Binder substitutions against a PqqD family peptide chaperone

The target was the HPr-rel-A system PqqD family peptide chaperone from Sphingomonadaceae.

Target sequence: MKKNSPSTGSGQTEVEVNESPFYLAAASETLRIVPLDTLTVLYHRASGMTHVVDSPVPEILETLGNEAMTSVDLLARLSERFDLGDADPATLALRLDEMVASGLVERR

Starting binder sequence: MKIFVVDTAKLRKRLEKMSEEEIEKEILKIVRKMLKKFGKEKLKKFAKKVAKEVEKQAEKEYEEEKEEEEEEEEYIYFFKYQIKNVLYYLFLK

The predicted pose of the binder on its target:
């Protein structure tokens, strides 16, 4: 008897990925990127902030491109090009959140 | 993964109000934080490349006022001060 339309609320269980954040890189036209050996300088014109970063920040930004995606999707794409060892989506999400706090990535 | 962030627009405004001695002390604080975050080897290579980038920007066209607006992009201002202090800190102490 129960279980009629809970499927429409199926995203209500806490395991539903519908609550997984999507991440979008800062627009490439607002971000000047200057690779300087193993460190990279990122100047974000809109905020006036300068970032000095190492891997995998530039790789994450390149892989995101102009597409919003979850940490799971991003990890899969990063793994195709880079050896990530035992990285997992939760760890990548923490790194993405740090990039959000820095203004390099937007969380939706 | 390491991210070091500086509000370079705000930093520039603060430095314009400081003496040269105060500026050097402020920049050394930043360099020490970068050294702690990235380590000596990465920062040494970074400083070498920064020097080349600043030289390249200085050469692009150094005649007049129009250069001041674009040449002084906030990241280049940051780099000009970093070269002096990074070289001093890493090589001369």
């Amino acid at each position: 008897m129960k279980k009629n339309s809970p499927s429409t609320g199926s995203g209500q269980t806490e395991v539903e990925v519908n609550e997984s954040p999507f991440y979008l890189a800062a627009a490439s036209e607002t971000l000047r990127i200057v690779p300087l050996d193993t460190l990279t300088v990122l100047y974000h014109r809109a905020s006036g902030m300068t970032h000095v970063v190492d891997s995998p920040v530039p790789e994450i930004l390149e892989t995101l491109g102009n597409e919003a995606m979850t940490s799971v999707d991003l990890l899969a794409r990063l793994s195709e090009r880079f050896d990530l060892g035992d990285a997992d989506p939760a760890t990548l999400a923490l790194r993405l959140d740090e990039m959000v706090a820095s203004g390099l990535v937007e969380r939706r | 993964m390491k991210i070091f962030v500086v509000d370079t627009a705000k930093l520039r405004k603060r430095l314009e109000k400081m003496s040269e001695e105060e500026i050097e002390k402020e920049i050394l604080k930043i360099v020490r934080k970068m050294l702690k975050k990235f380590g000596k080897e990465k920062l040494k290579k970074f400083a070498k490349k920064v020097a080349k980038e600043v030289e390249k920007q200085a050469e692009k066209e150094y005649e007049e006022e129009k250069e001041e607006e674009e040449e002084e992009e906030e990241y280049i201002y940051f780099f000009k001060y970093q070269i002096k202090n990074v070289l001093y800190y890493l090589f001369l102490k």

However plausible they seem, all structures and binding effects described here were computed, not measured.

1. With F46E/Q57F in the binder's third helix, predicted affinity fell, so the starting sequence remained the working design. Binder F46 had rested on a hydrophobic patch formed by target L36, L39, V41 and V52. Glutamate instead hydrogen-bonded to target D37, T38 and L39, bringing its negative charge close to that of D37. Lost packing and repulsion probably outweighed the new bonds, although Q57F, with no steady target contact, may have contributed.

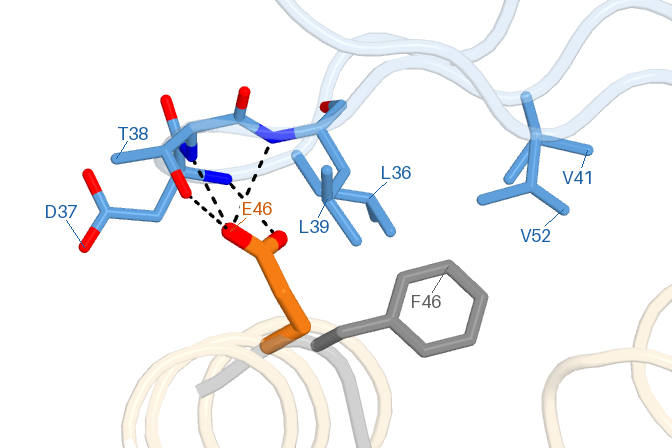
F46E, with the old side chain gray, the new one orange, and target residues including D37, L39 and V52 blue. Only one of the repeated predictions is pictured each time, with dashes for its possible hydrogen bonds; the text goes by what most predictions agree on, which may be fewer bonds.

2. Y75F/I76F, in the fourth helix, left predicted affinity about level and was not kept. Binder Y75 had hydrogen-bonded to target R32 and lain against V34 and Y43, whereas neither new phenylalanine held a steady contact. The tyrosine's interactions therefore seemed dispensable.

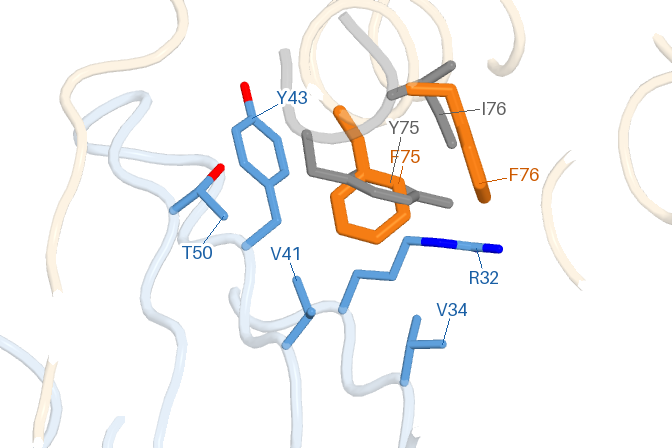
Y75F/I76F with target R32, V34, V41, Y43 and T50.

3. M1Q/F38I gave a far poorer predicted binder. The binder's N-terminal methionine had nestled among target P56, V57, R95, E98 and M99, while glutamine made backbone hydrogen bonds to D54 and S55 instead. In the second helix, binder F38 had covered target L39 and V52, but isoleucine only grazed L39. Both substitutions gave up nonpolar packing, and the neighboring binder strand changed partners, so the cost could not be assigned to either one.

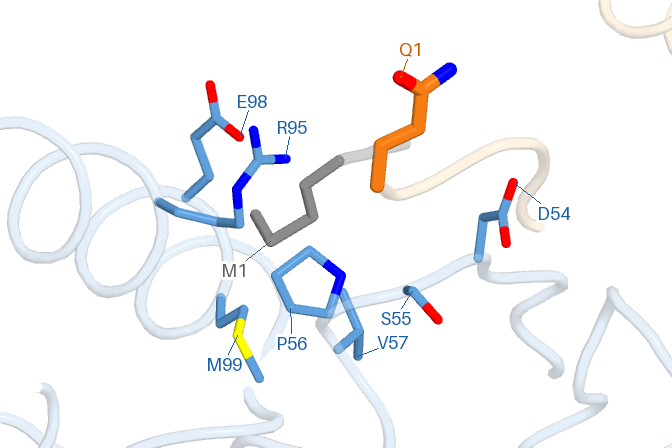
M1Q with target residues including D54, P56, V57 and M99.

4. After D7I/E74D, predicted affinity fell sharply. D7, on the binder's strand, had touched target M49, and E74, in the fourth helix, had touched target Y43. The variant could not be placed reliably on the target, leaving no new contacts to explain the loss.

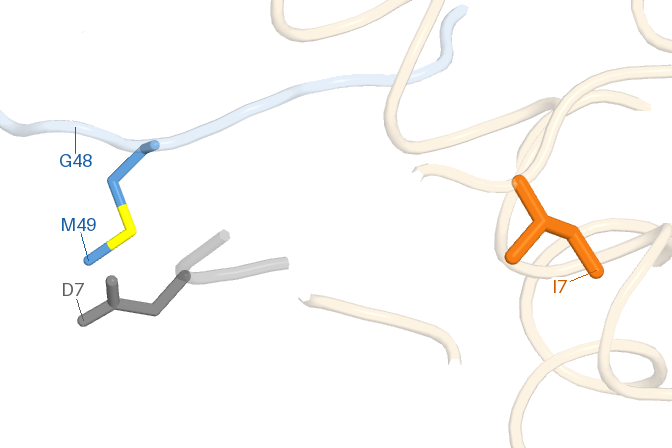
D7I, with the variant laid onto the earlier design's pose, beside target G48 and M49.

5. The K2N/E74L variant was a much poorer predicted binder. Binder K2 had tied the start of the strand to target D54 through backbone hydrogen bonds; asparagine merely brushed V53 and D54. Binder L74 found no steady partner. The whole binder shifted, separating its T8 from target T50 and its F46 from target V52, which suggested a disturbance spreading well beyond the substituted sites.

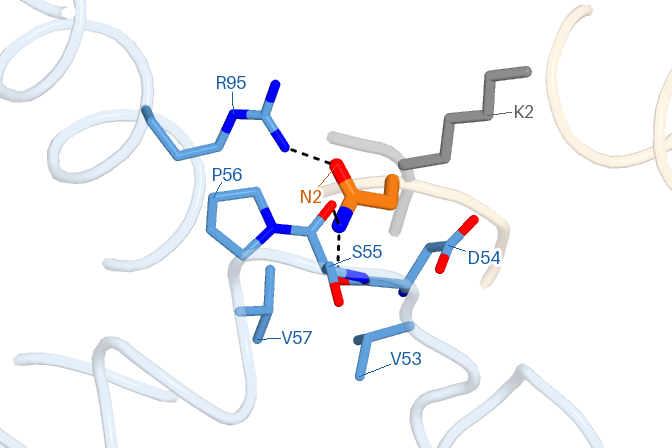
K2N with target residues including V53, D54 and S55.

6. E73R/F79E, both in the fourth helix, lowered predicted affinity greatly. Binder F79 had leaned on target L36 and V41, while E73 had only skimmed target R32. No dependable pose emerged for the variant. A carboxylate facing the hydrophobic patch was a plausible liability, as was an arginine near the positively charged R32.

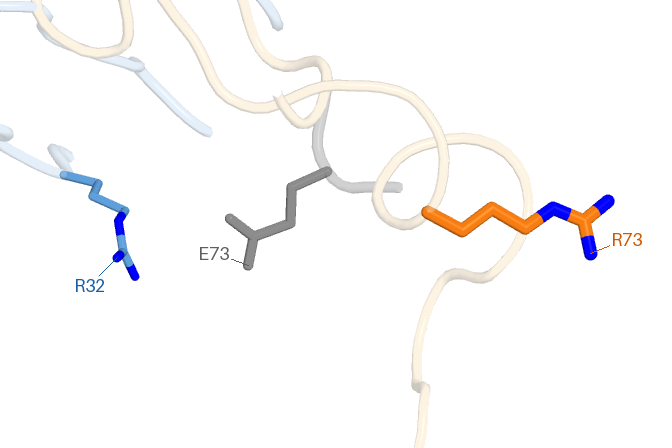
E73R, with the variant laid onto the earlier design's pose, beside target R32.

7. With I3F/F4Y on the strand, predicted affinity dropped steeply. Binder I3 had fitted against target V53, V57 and M99. Phenylalanine kept V53 but exchanged the others for E98 and S102, perhaps because a ring suited this site less well than a compact, branched side chain. Binder Y4 preserved the backbone pairing with target V52, but nearby M1 and K2 each lost part of their hold.

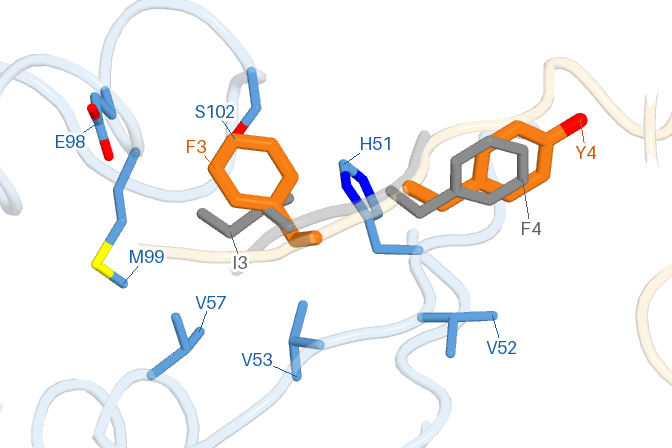
I3F/F4Y with target residues including V52, V53, V57 and M99.

8. E73D/Y75M made no appreciable difference to predicted affinity, and the working design stayed as it was. Neither new fourth-helix residue engaged the target steadily. As in variant 2, the contacts of binder Y75 with target R32, V34 and Y43 disappeared at little apparent cost.

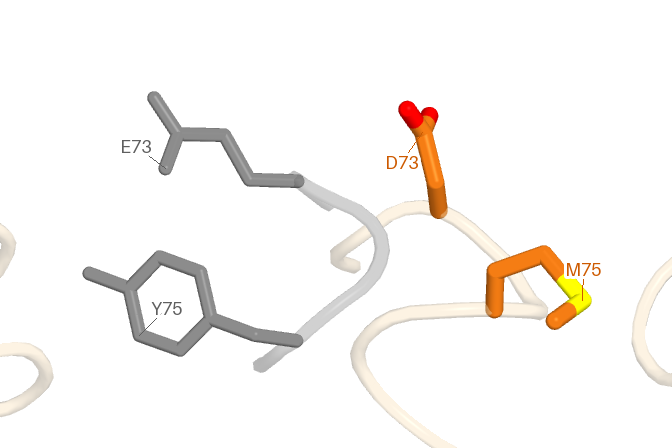
E73D/Y75M, with the old binder laid onto the new pose and no target residue close enough to draw.

9. V5T/I76F produced a better predicted binder and became the working design. On the strand, threonine retained valine's packing against target M49 and H51 and added a hydrogen bond to H51. The two side chains have nearly the same shape, so the hydroxyl offered a polar interaction without extra bulk. That was a reasonable explanation, since binder F76 had no steady contact here or in variant 2, but V5T was never tested alone.

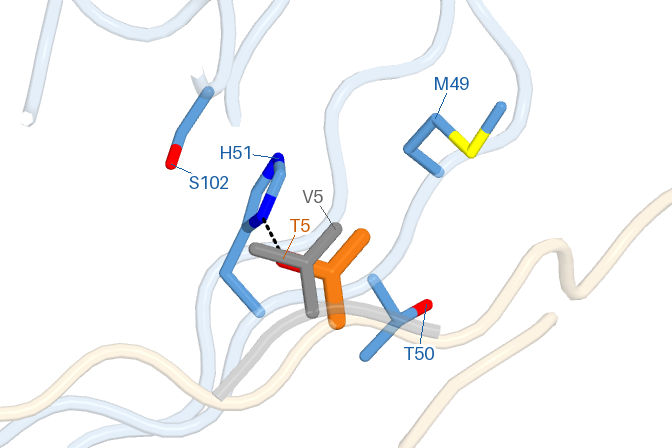
V5T with target M49, T50, H51 and S102.

10. When I3Y/V6T was added, predicted affinity fell far below that of the new working design. Binder I3 had sat against target V53, V57, M99 and S102, and binder V6 had paired its backbone with target T50. The variant's position was too uncertain to interpret. The result echoed the earlier aromatic substitution at position 3, although a more polar residue at position 6 might also have unsettled the strand.

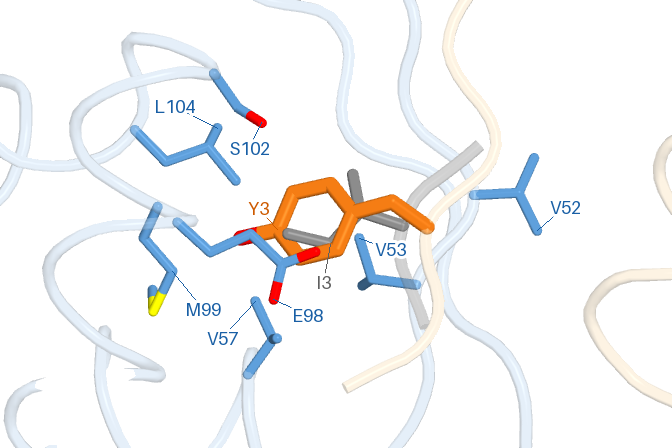
I3Y with target residues including V53, V57, M99 and S102.

11. K2H/T5E was a poorer predicted binder. Histidine kept the strand's backbone bonds to target D54 and added a side-chain bond there. Glutamate hydrogen-bonded to target H51 and S102 but gave up threonine's packing on M49. That loss, or the cost of stripping water from a charged group, may have outweighed the added bonds; the contacts alone did not settle it.

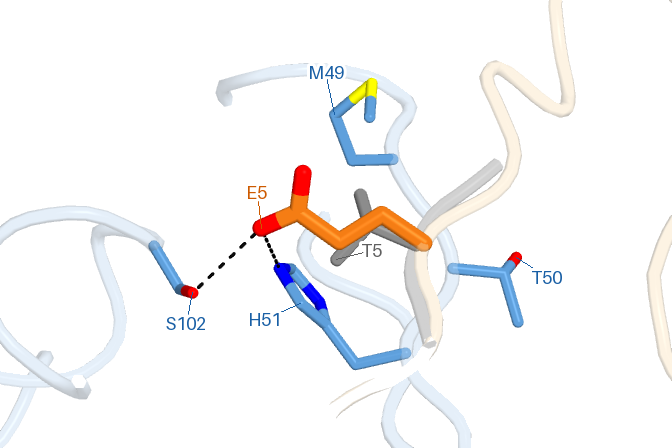
T5E with target M49, T50, H51 and S102.

12. With R12Y/A51V, predicted affinity rose, and both substitutions were carried forward. Neither site, in the first and third helices respectively, contacted the target steadily before or after. Elsewhere, binder F76 settled onto target V41 and Y43 and binder F79 reached target T50, while binder M34 left target V52. The benefit was presumably indirect, perhaps through a change in how the binder's helices packed together.

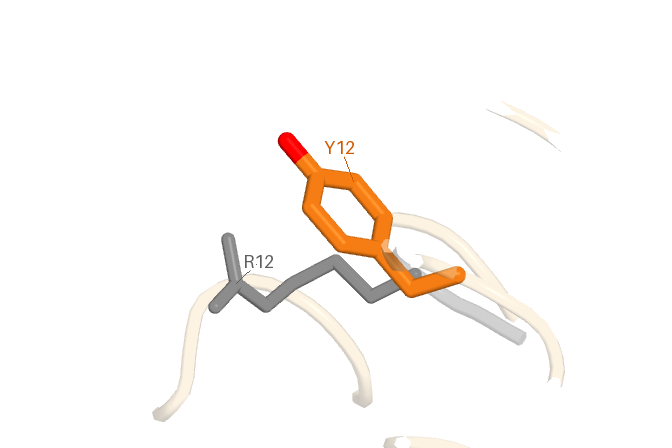
R12Y, with no target residue close enough to draw.

13. T8I/F46N caused a large fall in predicted affinity. At the start of the first helix, binder T8 had hydrogen-bonded through its side chain to target T50 and the backbone of G48. Isoleucine kept the backbone pairing and lay against target Y43 and T50, but had no hydroxyl to offer. Binder N46, like the earlier glutamate, bonded to the target loop around T38 and abandoned V41 and V52. Each site seemed to have lost the chemistry that suited it.

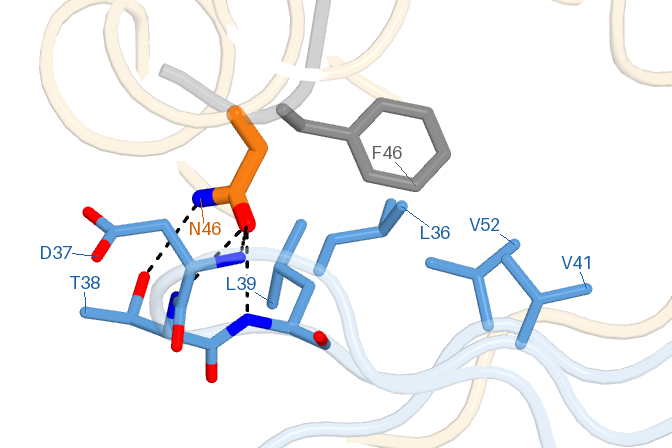
F46N with target L36, D37, T38, L39, V41 and V52.

14. The I3F/F76A variant was a far poorer predicted binder. This time binder F3 retained target V53, V57 and M99 and also reached S102 and L104, so lost packing at that site was not the explanation. Alanine, however, removed the broad contact of binder F76 with target R32, V34, V41, Y43 and T50. Binder A9 also lost its backbone bond to target G48. Both the missing ring at position 76 and strain from the added one at position 3 were possible causes.

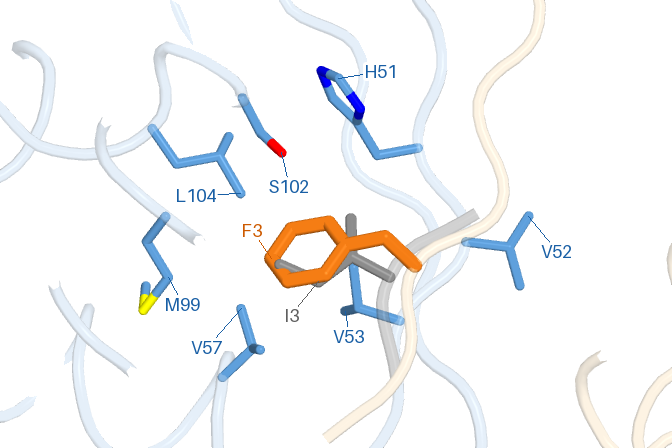
I3F with target residues including V53, V57, M99 and L104.

15. K2I/V50I sent predicted affinity sharply down. Binder I2 lay against target H51, V53 and E98, losing lysine's backbone bonds to D54. Binder M1 took over the pairing with D54 and left target P56, V57 and E98, as though the strand had slipped out of register. In the third helix, binder I50 made fuller contact with target L36, but any benefit was insufficient.

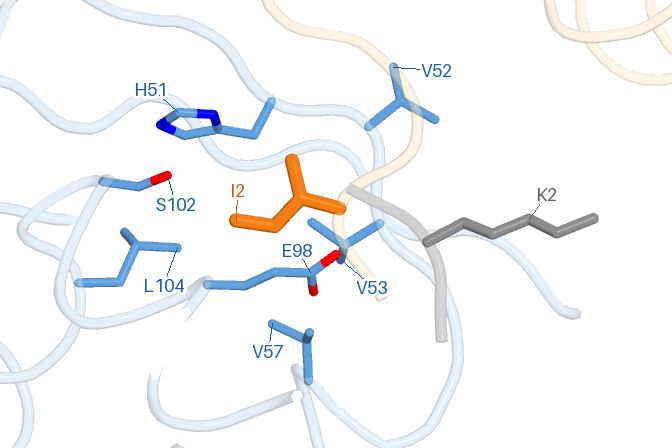
K2I with target residues including H51, V53 and E98.

16. E73R/F76L yielded a poorer predicted binder. Leucine maintained none of the packing that binder F76 had made around target V41, Y43 and T50, suggesting that hydrophobicity without the ring's reach was not enough. Arginine lost the faint contacts of binder E73 with target Y43 and R45, and its positive charge may also have been unwelcome there.

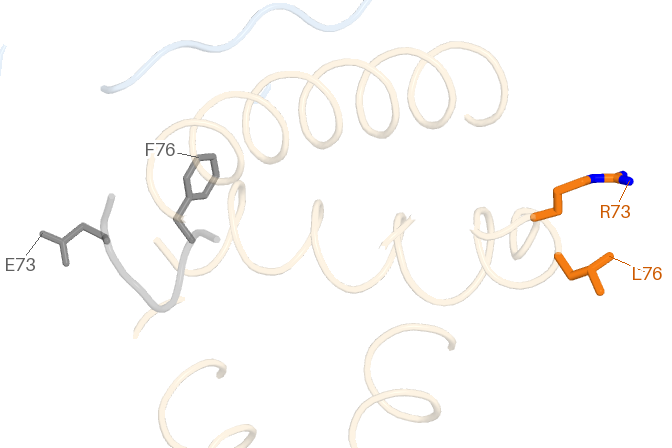
E73R/F76L, with the old binder laid onto the new pose and no target residue close enough to draw.

17. Following K49A/K80L, predicted affinity rose, and the variant became the working design. In the third helix, alanine kept lysine's contact with target L36 but not with D37. In the fourth, leucine made no steady contact but removed a positive charge close to target R32, which now hydrogen-bonded to binder Y77. Relief of repulsion was a likely contributor, though the substitutions were tested together.

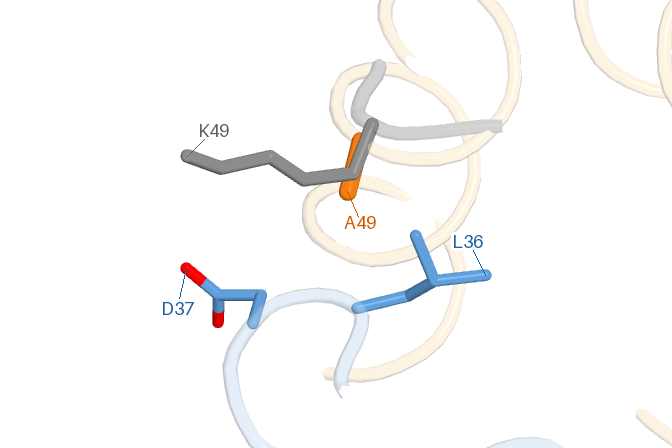
K49A with target L36 and D37.

18. F38L/A49K left predicted affinity essentially unchanged and was not adopted. Binder L38 still covered target L39 and V52, losing only V53, whereas the isoleucine in variant 3 had scarcely reached this surface. Restoring binder K49 recovered the contact with target D37. Tolerance of this reversal hinted that K80L had mattered more in the preceding variant, although F38L clouded the comparison.

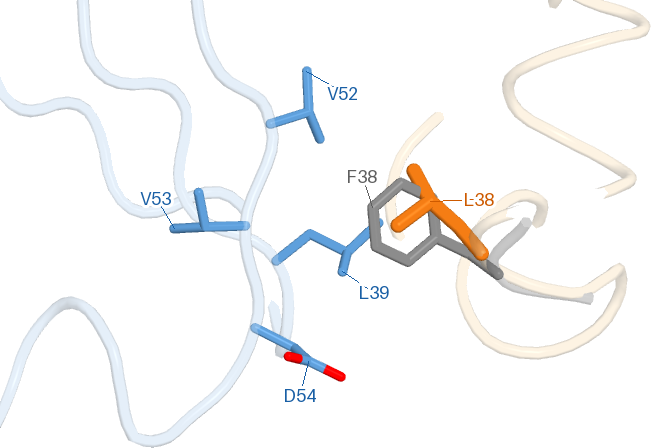
F38L with target L39, V52, V53 and D54.

19. With D7P/F46L, predicted affinity held roughly steady, and the working design was retained. Proline touched target M49 as aspartate had, so binder position 7 did not appear to need a charge. Leucine kept target L36 and L39 while losing V41 and V52, and binder K42 and V50 gained contacts on the same patch. Unlike glutamate and asparagine, leucine kept position 46 nonpolar, which may explain why it was tolerated.

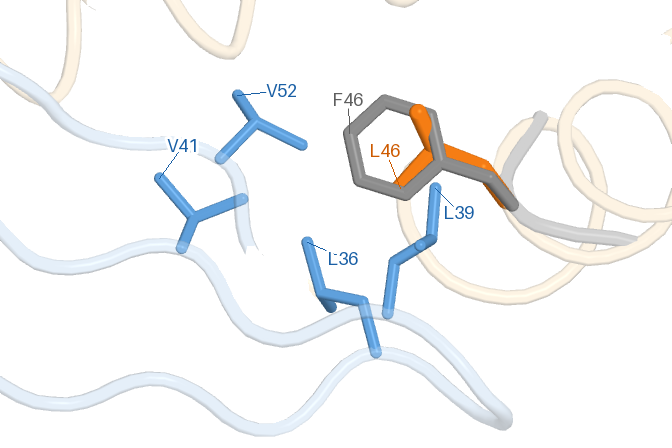
F46L with target L36, L39, V41 and V52.

The best design overall was variant 17, which carried V5T/R12Y/K49A/A51V/I76F/K80L and was a far better predicted binder than the starting sequence.

Final binder sequence: MKIFTVDTAKLYKRLEKMSEEEIEKEILKIVRKMLKKFGKEKLKKFAKAVVKEVEKQAEKEYEEEKEEEEEEEEYFYFFLYQIKNVLYYLFLK

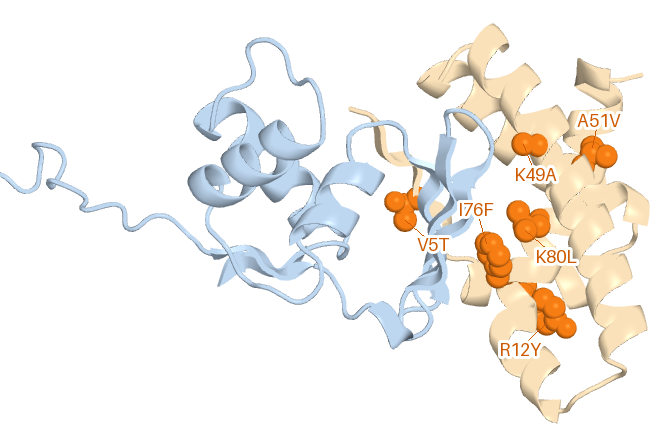
The whole final complex, with the target pale blue, the binder pale orange, and side chains that differ from the start as orange spheres.

Taken together, the predictions favored a binder whose N-terminal strand and adjoining helix start paired through their backbone with target D54, V52, T50 and G48. Along that stretch, they favored methionine at position 1 and isoleucine at position 3 against the surface around target V57 and M99. Threonine suited positions 5 and 8, combining packing with hydrogen bonds to target H51 and T50, respectively.

On the helices, the predictions favored hydrophobic side chains at binder positions 38 and 46, over the patch of target L36, L39, V41 and V52, with leucine tolerated in place of either phenylalanine. They also favored phenylalanine at position 76, against target V34, V41, Y43 and T50, and keeping F79 nearby. Near target R32 and R45, the preferred arrangement was an acidic E73, a hydrogen-bonding Y77 and an uncharged position 80 on the binder. Y12 and V51 accompanied a predicted gain without steady contacts of their own.

Because substitutions came in pairs, the features to avoid were inferences: aromatic rings at binder position 3, changes at positions 1 and 2 that disturbed the strand, polar or charged residues at 46 and 79, smaller side chains replacing F76, and positive charge facing the target's arginines. Predicted affinity generally fell when new hydrogen bonds came at the expense of hydrophobic packing.